# Side-chain replacements in a minibinder against toxin HigB-1

The target is the bacterial toxin HigB-1.

Target sequence: MIGSFKEGETGSLCRFYQYDELSGDIPMMITRQLRRKLSILAAASSERSLFQPRSNNYERLSGVLEGWSSIRINIQWRLIFRWREGVAYDVYLDPHKY

Starting binder: DEDEDEDEDEDEDEEEDEEEDALMDELMKAVLKAAKKRPDPSNPSDAALAQIISEVEEKNSSLKSFVESFKDRKEVLAQLRDFLKVQLQ

In silico complex, binder last:
Amino acid sequence: MIGSFKEGETGSLCRFYQYDELSGDIPMMITRQLRRKLSILAAASSERSLFQPRSNNYERLSGVLEGWSSIRINIQWRLIFRWREGVAYDVYLDPHKY
Amino acid sequence: DEDEDEDEDEDEDEEEDEEEDALMDELMKAVLKAAKKRPDPSNPSDAALAQIISEVEEKNSSLKSFVESFKDRKEVLAQLRDFLKVQLQ
Repeated sequence: MIGSFKEGETGSLCRFYQYDELSGDIPMMITRQLRRKLSILAAASSERSLFQPRSNNYERLSGVLEGWSSIRINIQWRLIFRWREGVAYDVYLDPHKY
Repeated sequence: DEDEDEDEDEDEDEEEDEEEDALMDELMKAVLKAAKKRPDPSNPSDAALAQIISEVEEKNSSLKSFVESFKDRKEVLAQLRDFLKVQLQ
């Protein structure tokens, strides 16, 4: 389940998820992949369920991002969030170096 | 009749999703590889980027079809430029 987005209800990711609204912060090329991964995150009831599909490459992050988790969208993009009691909080879209 | 459609549709949807993910990754890897053969690969001109993408499309018809599936080719080029900038800085 998705409990909150890092940039809040007025942020581009929340508006994309809730209203299918595309703004400049959301890469057009990845909108199909992004919507699918957001749907997986929204439907997930346990951390274990995020290991599937394997393309999620689910991991708990370390270092400065200790306490955060990620799922992969593609070689450039991932979703980052905090997972607590079946709910993802502070979800945001993060570019990543391959 | 009706039982066939739902199960087959779900399986086909998963395979299409996996194919789309693989095509996106393959496209980005091919663009990166082609860009590295050129001067200033992290910030190509619009013309150079269009040539890079055409080269990728000529070598792989599945990637050509995938690129053509997007509504706005200029936006595709811009996002692949951003990808190169991130990867090659």

All structures and outcomes here are computational predictions, and real binding may differ.

## Phe70 to Lys

Q: What does replacing Phe70 with Lys in a binder loop do?

A: Predicted binding is sharply reduced. Phe70 rests against target Met29, whereas the mutant has no reliable placement. A charged side chain probably suits that greasy surface poorly. The starting binder remains the parent sequence.

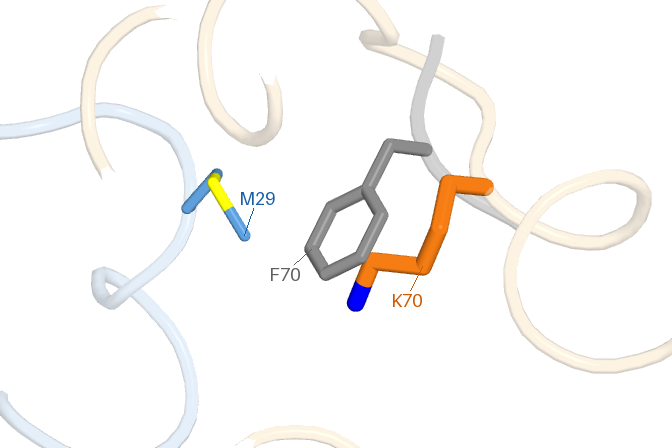
Phe70 to Lys near target Met29, overlaid on the parent pose, with the old side chain gray, the new orange and the target blue. Each close-up shows one of several predicted models, with close polar atoms joined by dashes; the discussion ignores those that don't recur across predictions.

## Asp21 to Ser and Leu80 to Val

Q: How do these replacements in binder helices 1 and 4 fare?

A: They are predicted to destabilize the complex greatly. Asp21 hydrogen-bonds to target Gln33 and forms a salt bridge with Arg36; Ser does neither. The shorter Val loses Leu80's contact with target Met29, and the binder shifts. Either replacement could be responsible, and neither is kept.

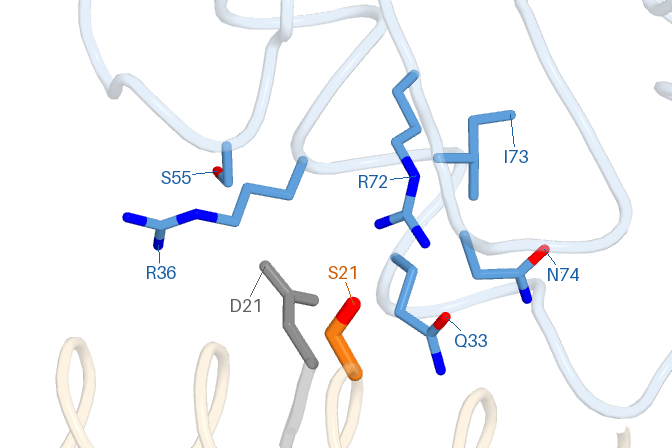
Asp21 to Ser, with target Gln33, Arg36 and Arg72.

## Asp25 to Ile

Q: What happens with Ile at position 25 of binder helix 1?

A: It is predicted to be very harmful and is dropped. Asp25 pairs with target Arg72 and hydrogen-bonds to the Ile75 backbone. A hydrocarbon side chain can do neither, which may explain why the mutant's position becomes uncertain.

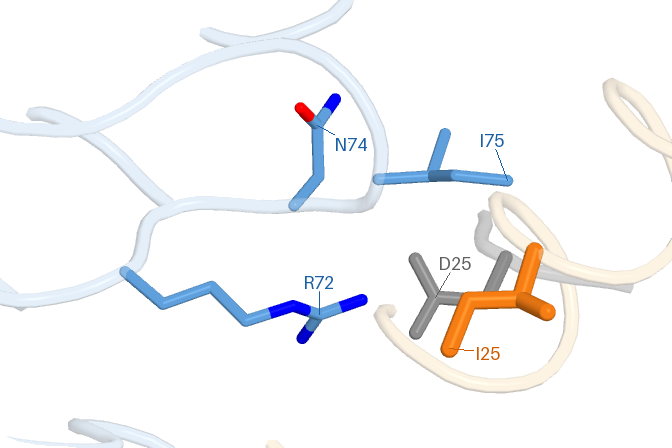
Asp25 to Ile, with target Arg72, Asn74 and Ile75.

## Phe83 to Gln

Q: How does Gln compare with Phe83 in binder helix 4?

A: It underperforms badly in silico and is discarded. Phe83 lies against target Ile75 and Gln76, but the mutant cannot be placed confidently. Flexible, polar Gln is probably a poor substitute for the flat, nonpolar ring.

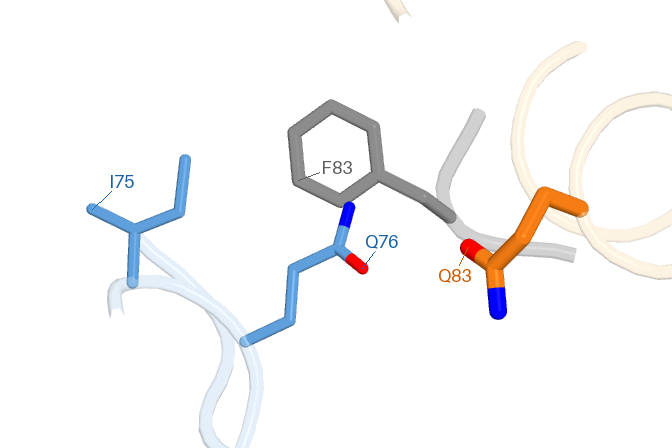
Phe83 to Gln, with target Ile75 and Gln76.

## Leu27 to Phe and Lys29 to His

Q: What comes of these replacements in binder helix 1?

A: Predicted binding is greatly reduced, so neither stays. Phe27 presses on target Met29, which Leu only grazes. Lys29 spans target Ile75 and Tyr98, while His retains only Tyr98. Its shorter reach may matter, though the replacements' effects cannot be separated.

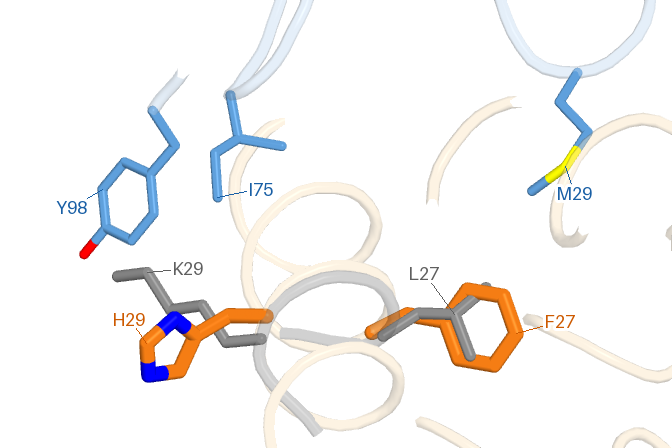
Leu27 to Phe and Lys29 to His, with target Met29, Ile75 and Tyr98.

## Phe70 to Asn and Phe83 to Trp

Q: What if both these binder phenylalanines change?

A: The pair is predicted to be very harmful and is set aside. No dependable pose emerges. Asn removes the ring beside target Met29, and Trp may crowd target Ile75 and Gln76; either could account for the loss.

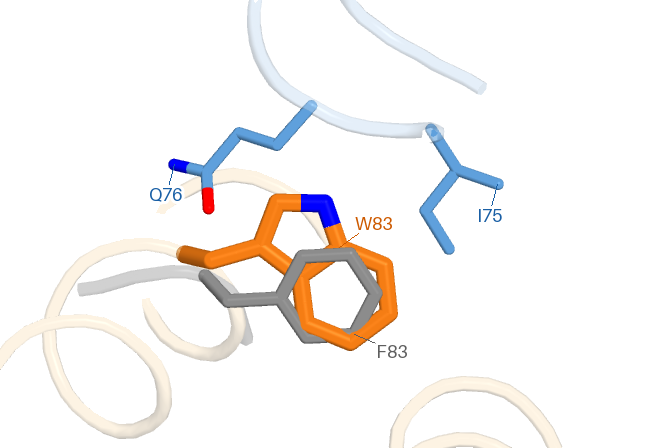
Phe83 to Trp near target Ile75 and Gln76, overlaid on the parent pose.

## Glu20 to Thr and Val86 to Glu

Q: How does this mutant of binder helices 1 and 4 behave?

A: It falls far behind the parent sequence in silico, and neither replacement stays. Glu20 forms salt bridges with target Arg32 and Arg36, which neutral Thr cannot. Glu86, like Val, only brushes the target, and binder Lys29 loses target Tyr98. The missing salt bridges are a plausible but untested cause.

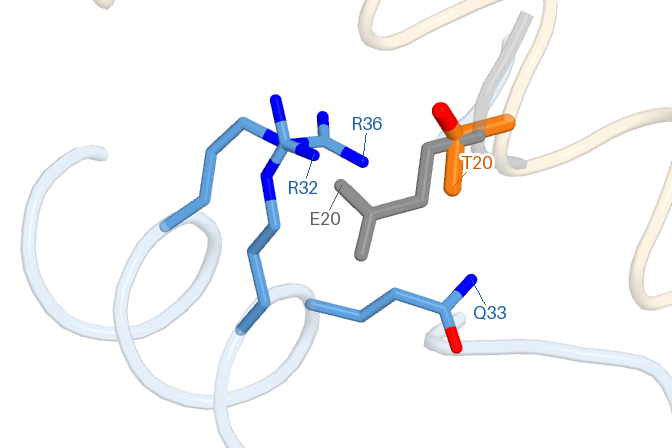
Glu20 to Thr, with target Arg32, Gln33 and Arg36.

## Asp21 to Asn

Q: What does an amide do at binder position 21?

A: Predicted binding is strongly reduced, and Asp stays. Asn preserves the hydrogen bond to target Gln33 but loses the Arg36 salt bridge, and contacts elsewhere rearrange. Ser lost that bridge too, suggesting that the negative charge matters.

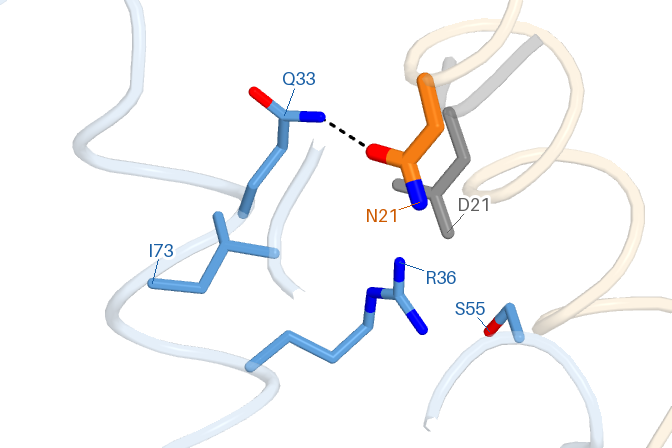
Asp21 to Asn, with target Gln33 and Arg36.

## Asp46 to Ser and Val86 to Leu

Q: What follows from these replacements in binder helices 2 and 4?

A: Predicted binding is improved, and both enter the parent sequence. Leu86 reaches target Pro95, where Val only skims nearby residues, and binder Phe70 gains contact with target Met28. Position 46 makes no lasting target contact either way. Added nonpolar packing may explain the gain, but neither replacement is tested alone.

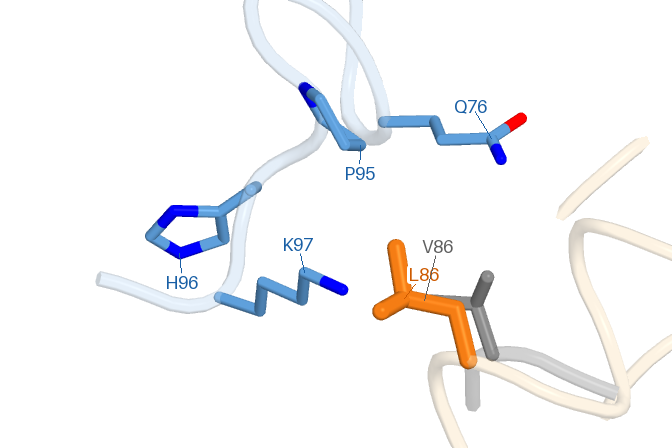
Val86 to Leu, with target Gln76, Pro95, His96 and Lys97.

## Gln79 to Asp

Q: What is the effect of Asp at position 79 of binder helix 4?

A: It is predicted to stabilize the complex and joins the parent sequence. In the preceding design, Gln79 hydrogen-bonds to the backbone of target Met29; Asp bonds to that of Met28 as well. These residues begin a target helix, where exposed backbone NH groups plausibly favor a carboxylate. Binder Met28 also gains contact with target Asn74, while binder Val76 loosens from target Met29.

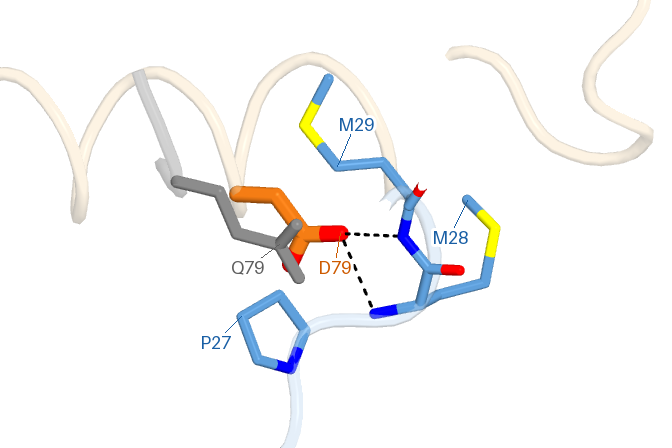
Gln79 to Asp, with target Pro27, Met28 and Met29.

## Phe83 to Tyr

Q: What does adding a hydroxyl to binder Phe83 do?

A: Predicted binding is reduced, so Phe remains. Tyr gains a hydrogen bond to target Tyr98 but gives up Ile75, and binder Lys29 loses its Tyr98 contact. The new bond apparently does not repay the lost packing.

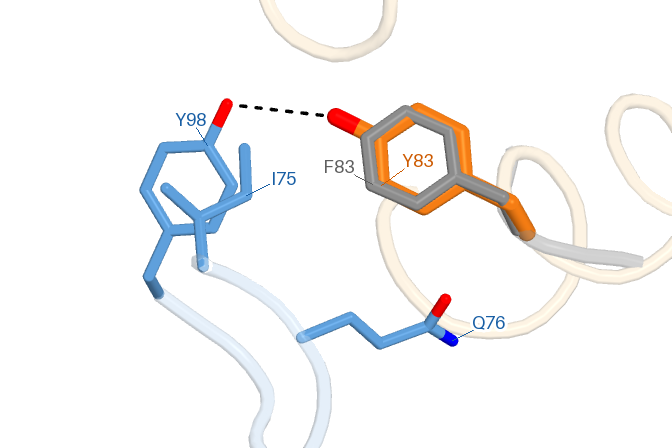
Phe83 to Tyr, with target Ile75, Gln76 and Tyr98.

## Asp1 to Asn

Q: How does Asn fare at the binder's N-terminus?

A: Predicted binding is essentially unchanged. Neither side chain touches the target consistently, so this charge seems unimportant. The parent sequence keeps Asp.

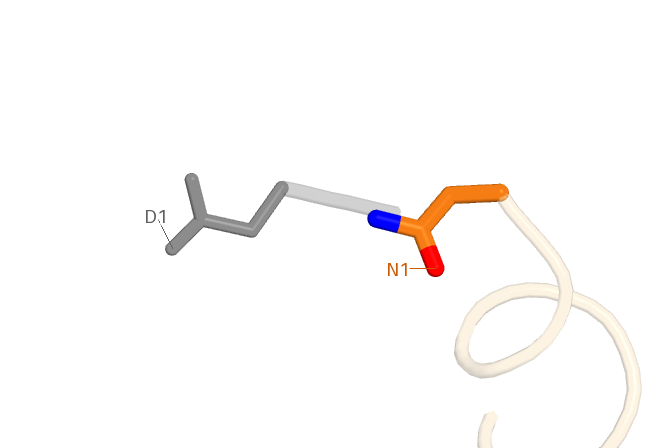
Asp1 to Asn, with the old binder overlaid on the new pose and no target residue close enough to draw.

## Asp17 to Tyr and Val76 to Glu

Q: What results from these replacements in binder helices 1 and 4?

A: They are predicted to destabilize the complex severely and are dropped. The mutant has no trustworthy pose. Tyr cannot reproduce Asp17's salt bridge with target Arg36, and Glu brings charge near target Met28 and Met29. This mutant cannot show which matters more.

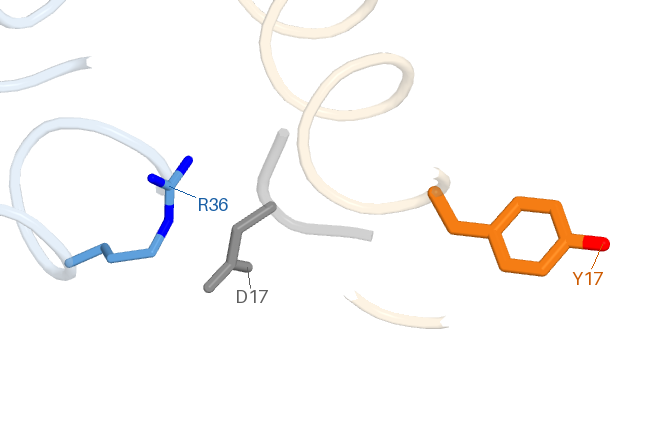
Asp17 to Tyr near target Arg36, overlaid on the parent pose.

## Val76 to Glu

Q: What does binder Val76 to Glu do alone?

A: It is predicted to be very harmful, and Val stays. Although Val only grazes target Met28 and Met29, Glu leaves the pose unresolved, perhaps because its charge sits poorly near the methionines. This replacement could explain the preceding result, leaving Tyr17's effect unknown.

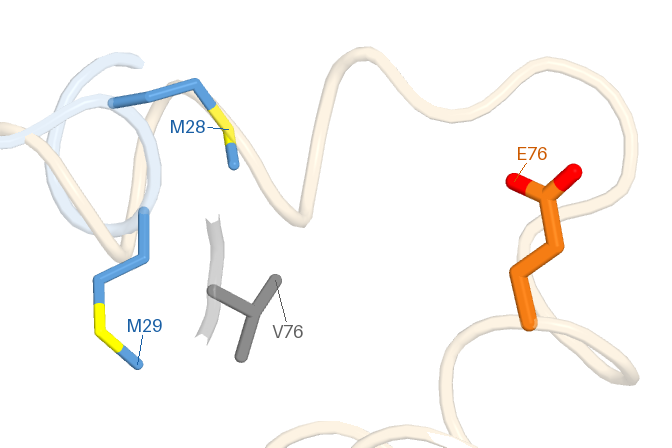
Val76 to Glu near target Met28 and Met29, overlaid on the parent pose.

## Lys29 to Ile

Q: How does Ile compare with Lys29 in binder helix 1?

A: It underperforms heavily in silico and is not kept. Lys lies along target Ile75 and Tyr98, whereas the mutant finds no convincing placement. Like His, Ile may lack the necessary reach or charge.

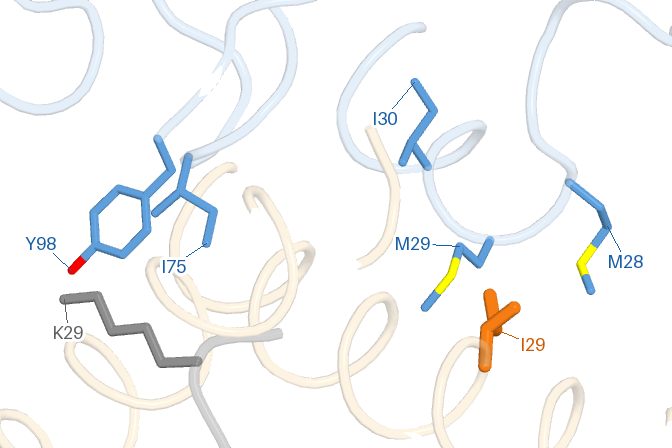
Lys29 to Ile near target Ile75 and Tyr98, overlaid on the parent pose.

## Asp1 to Asn and Lys29 to Ile

Q: What happens when these binder replacements are combined?

A: Predicted binding is greatly reduced, and neither is adopted. The pose is again uncertain. Since Asn1 alone is predicted to be harmless, losing Lys29 beside target Ile75 and Tyr98 is the likely cause.

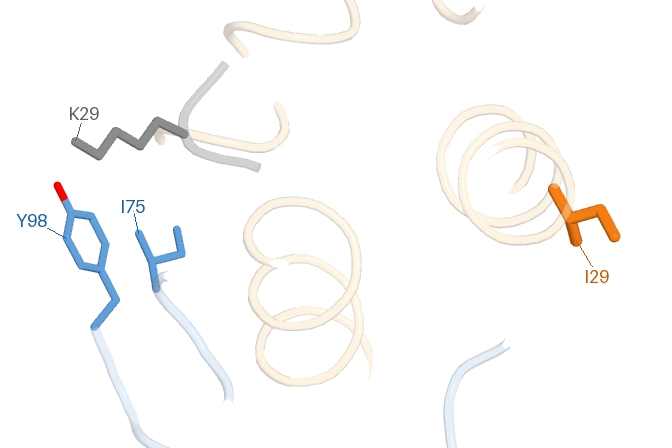
Lys29 to Ile in the double mutant, overlaid on the parent pose beside target Ile75 and Tyr98.

## The resulting design

The best design carries Asp46 to Ser, Gln79 to Asp and Val86 to Leu. It far outperforms the starting binder in silico, with a confidently modelled interface.

Final binder: DEDEDEDEDEDEDEEEDEEEDALMDELMKAVLKAAKKRPDPSNPSSAALAQIISEVEEKNSSLKSFVESFKDRKEVLADLRDFLKLQLQ

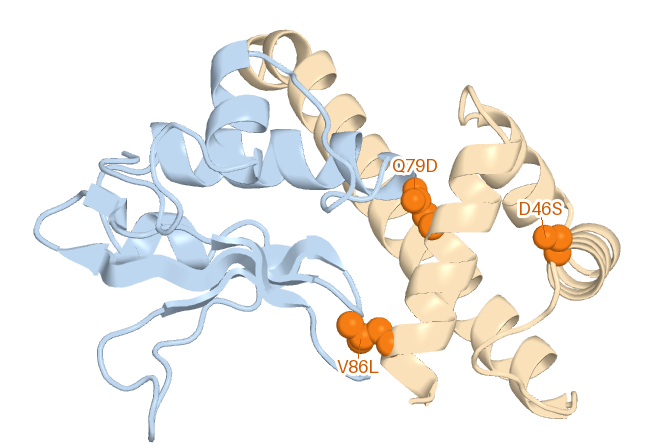
The final complex, with the target pale blue, the binder pale orange and the replaced side chains as orange spheres.

## What HigB-1 wants from a binder

The predictions favor acidic side chains at binder positions 20, 21 and 25, facing target Arg32, Arg36 and Arg72, with the clearest evidence at 21 and 25. They also favor Asp79 against the backbone of target Met28 and Met29.

Packing is best supplied by binder Phe70 and Leu80 at target Met29, Phe83 at Ile75 and Gln76, and the long Lys29 across Ile75 and Tyr98. Binder Leu86 against target Pro95 looks useful, though it is never tested alone.

The predictions argue against neutralizing the interface acids, placing charge at binder positions 70 or 76, shortening Lys29, or making Phe83 more polar, even for a new hydrogen bond.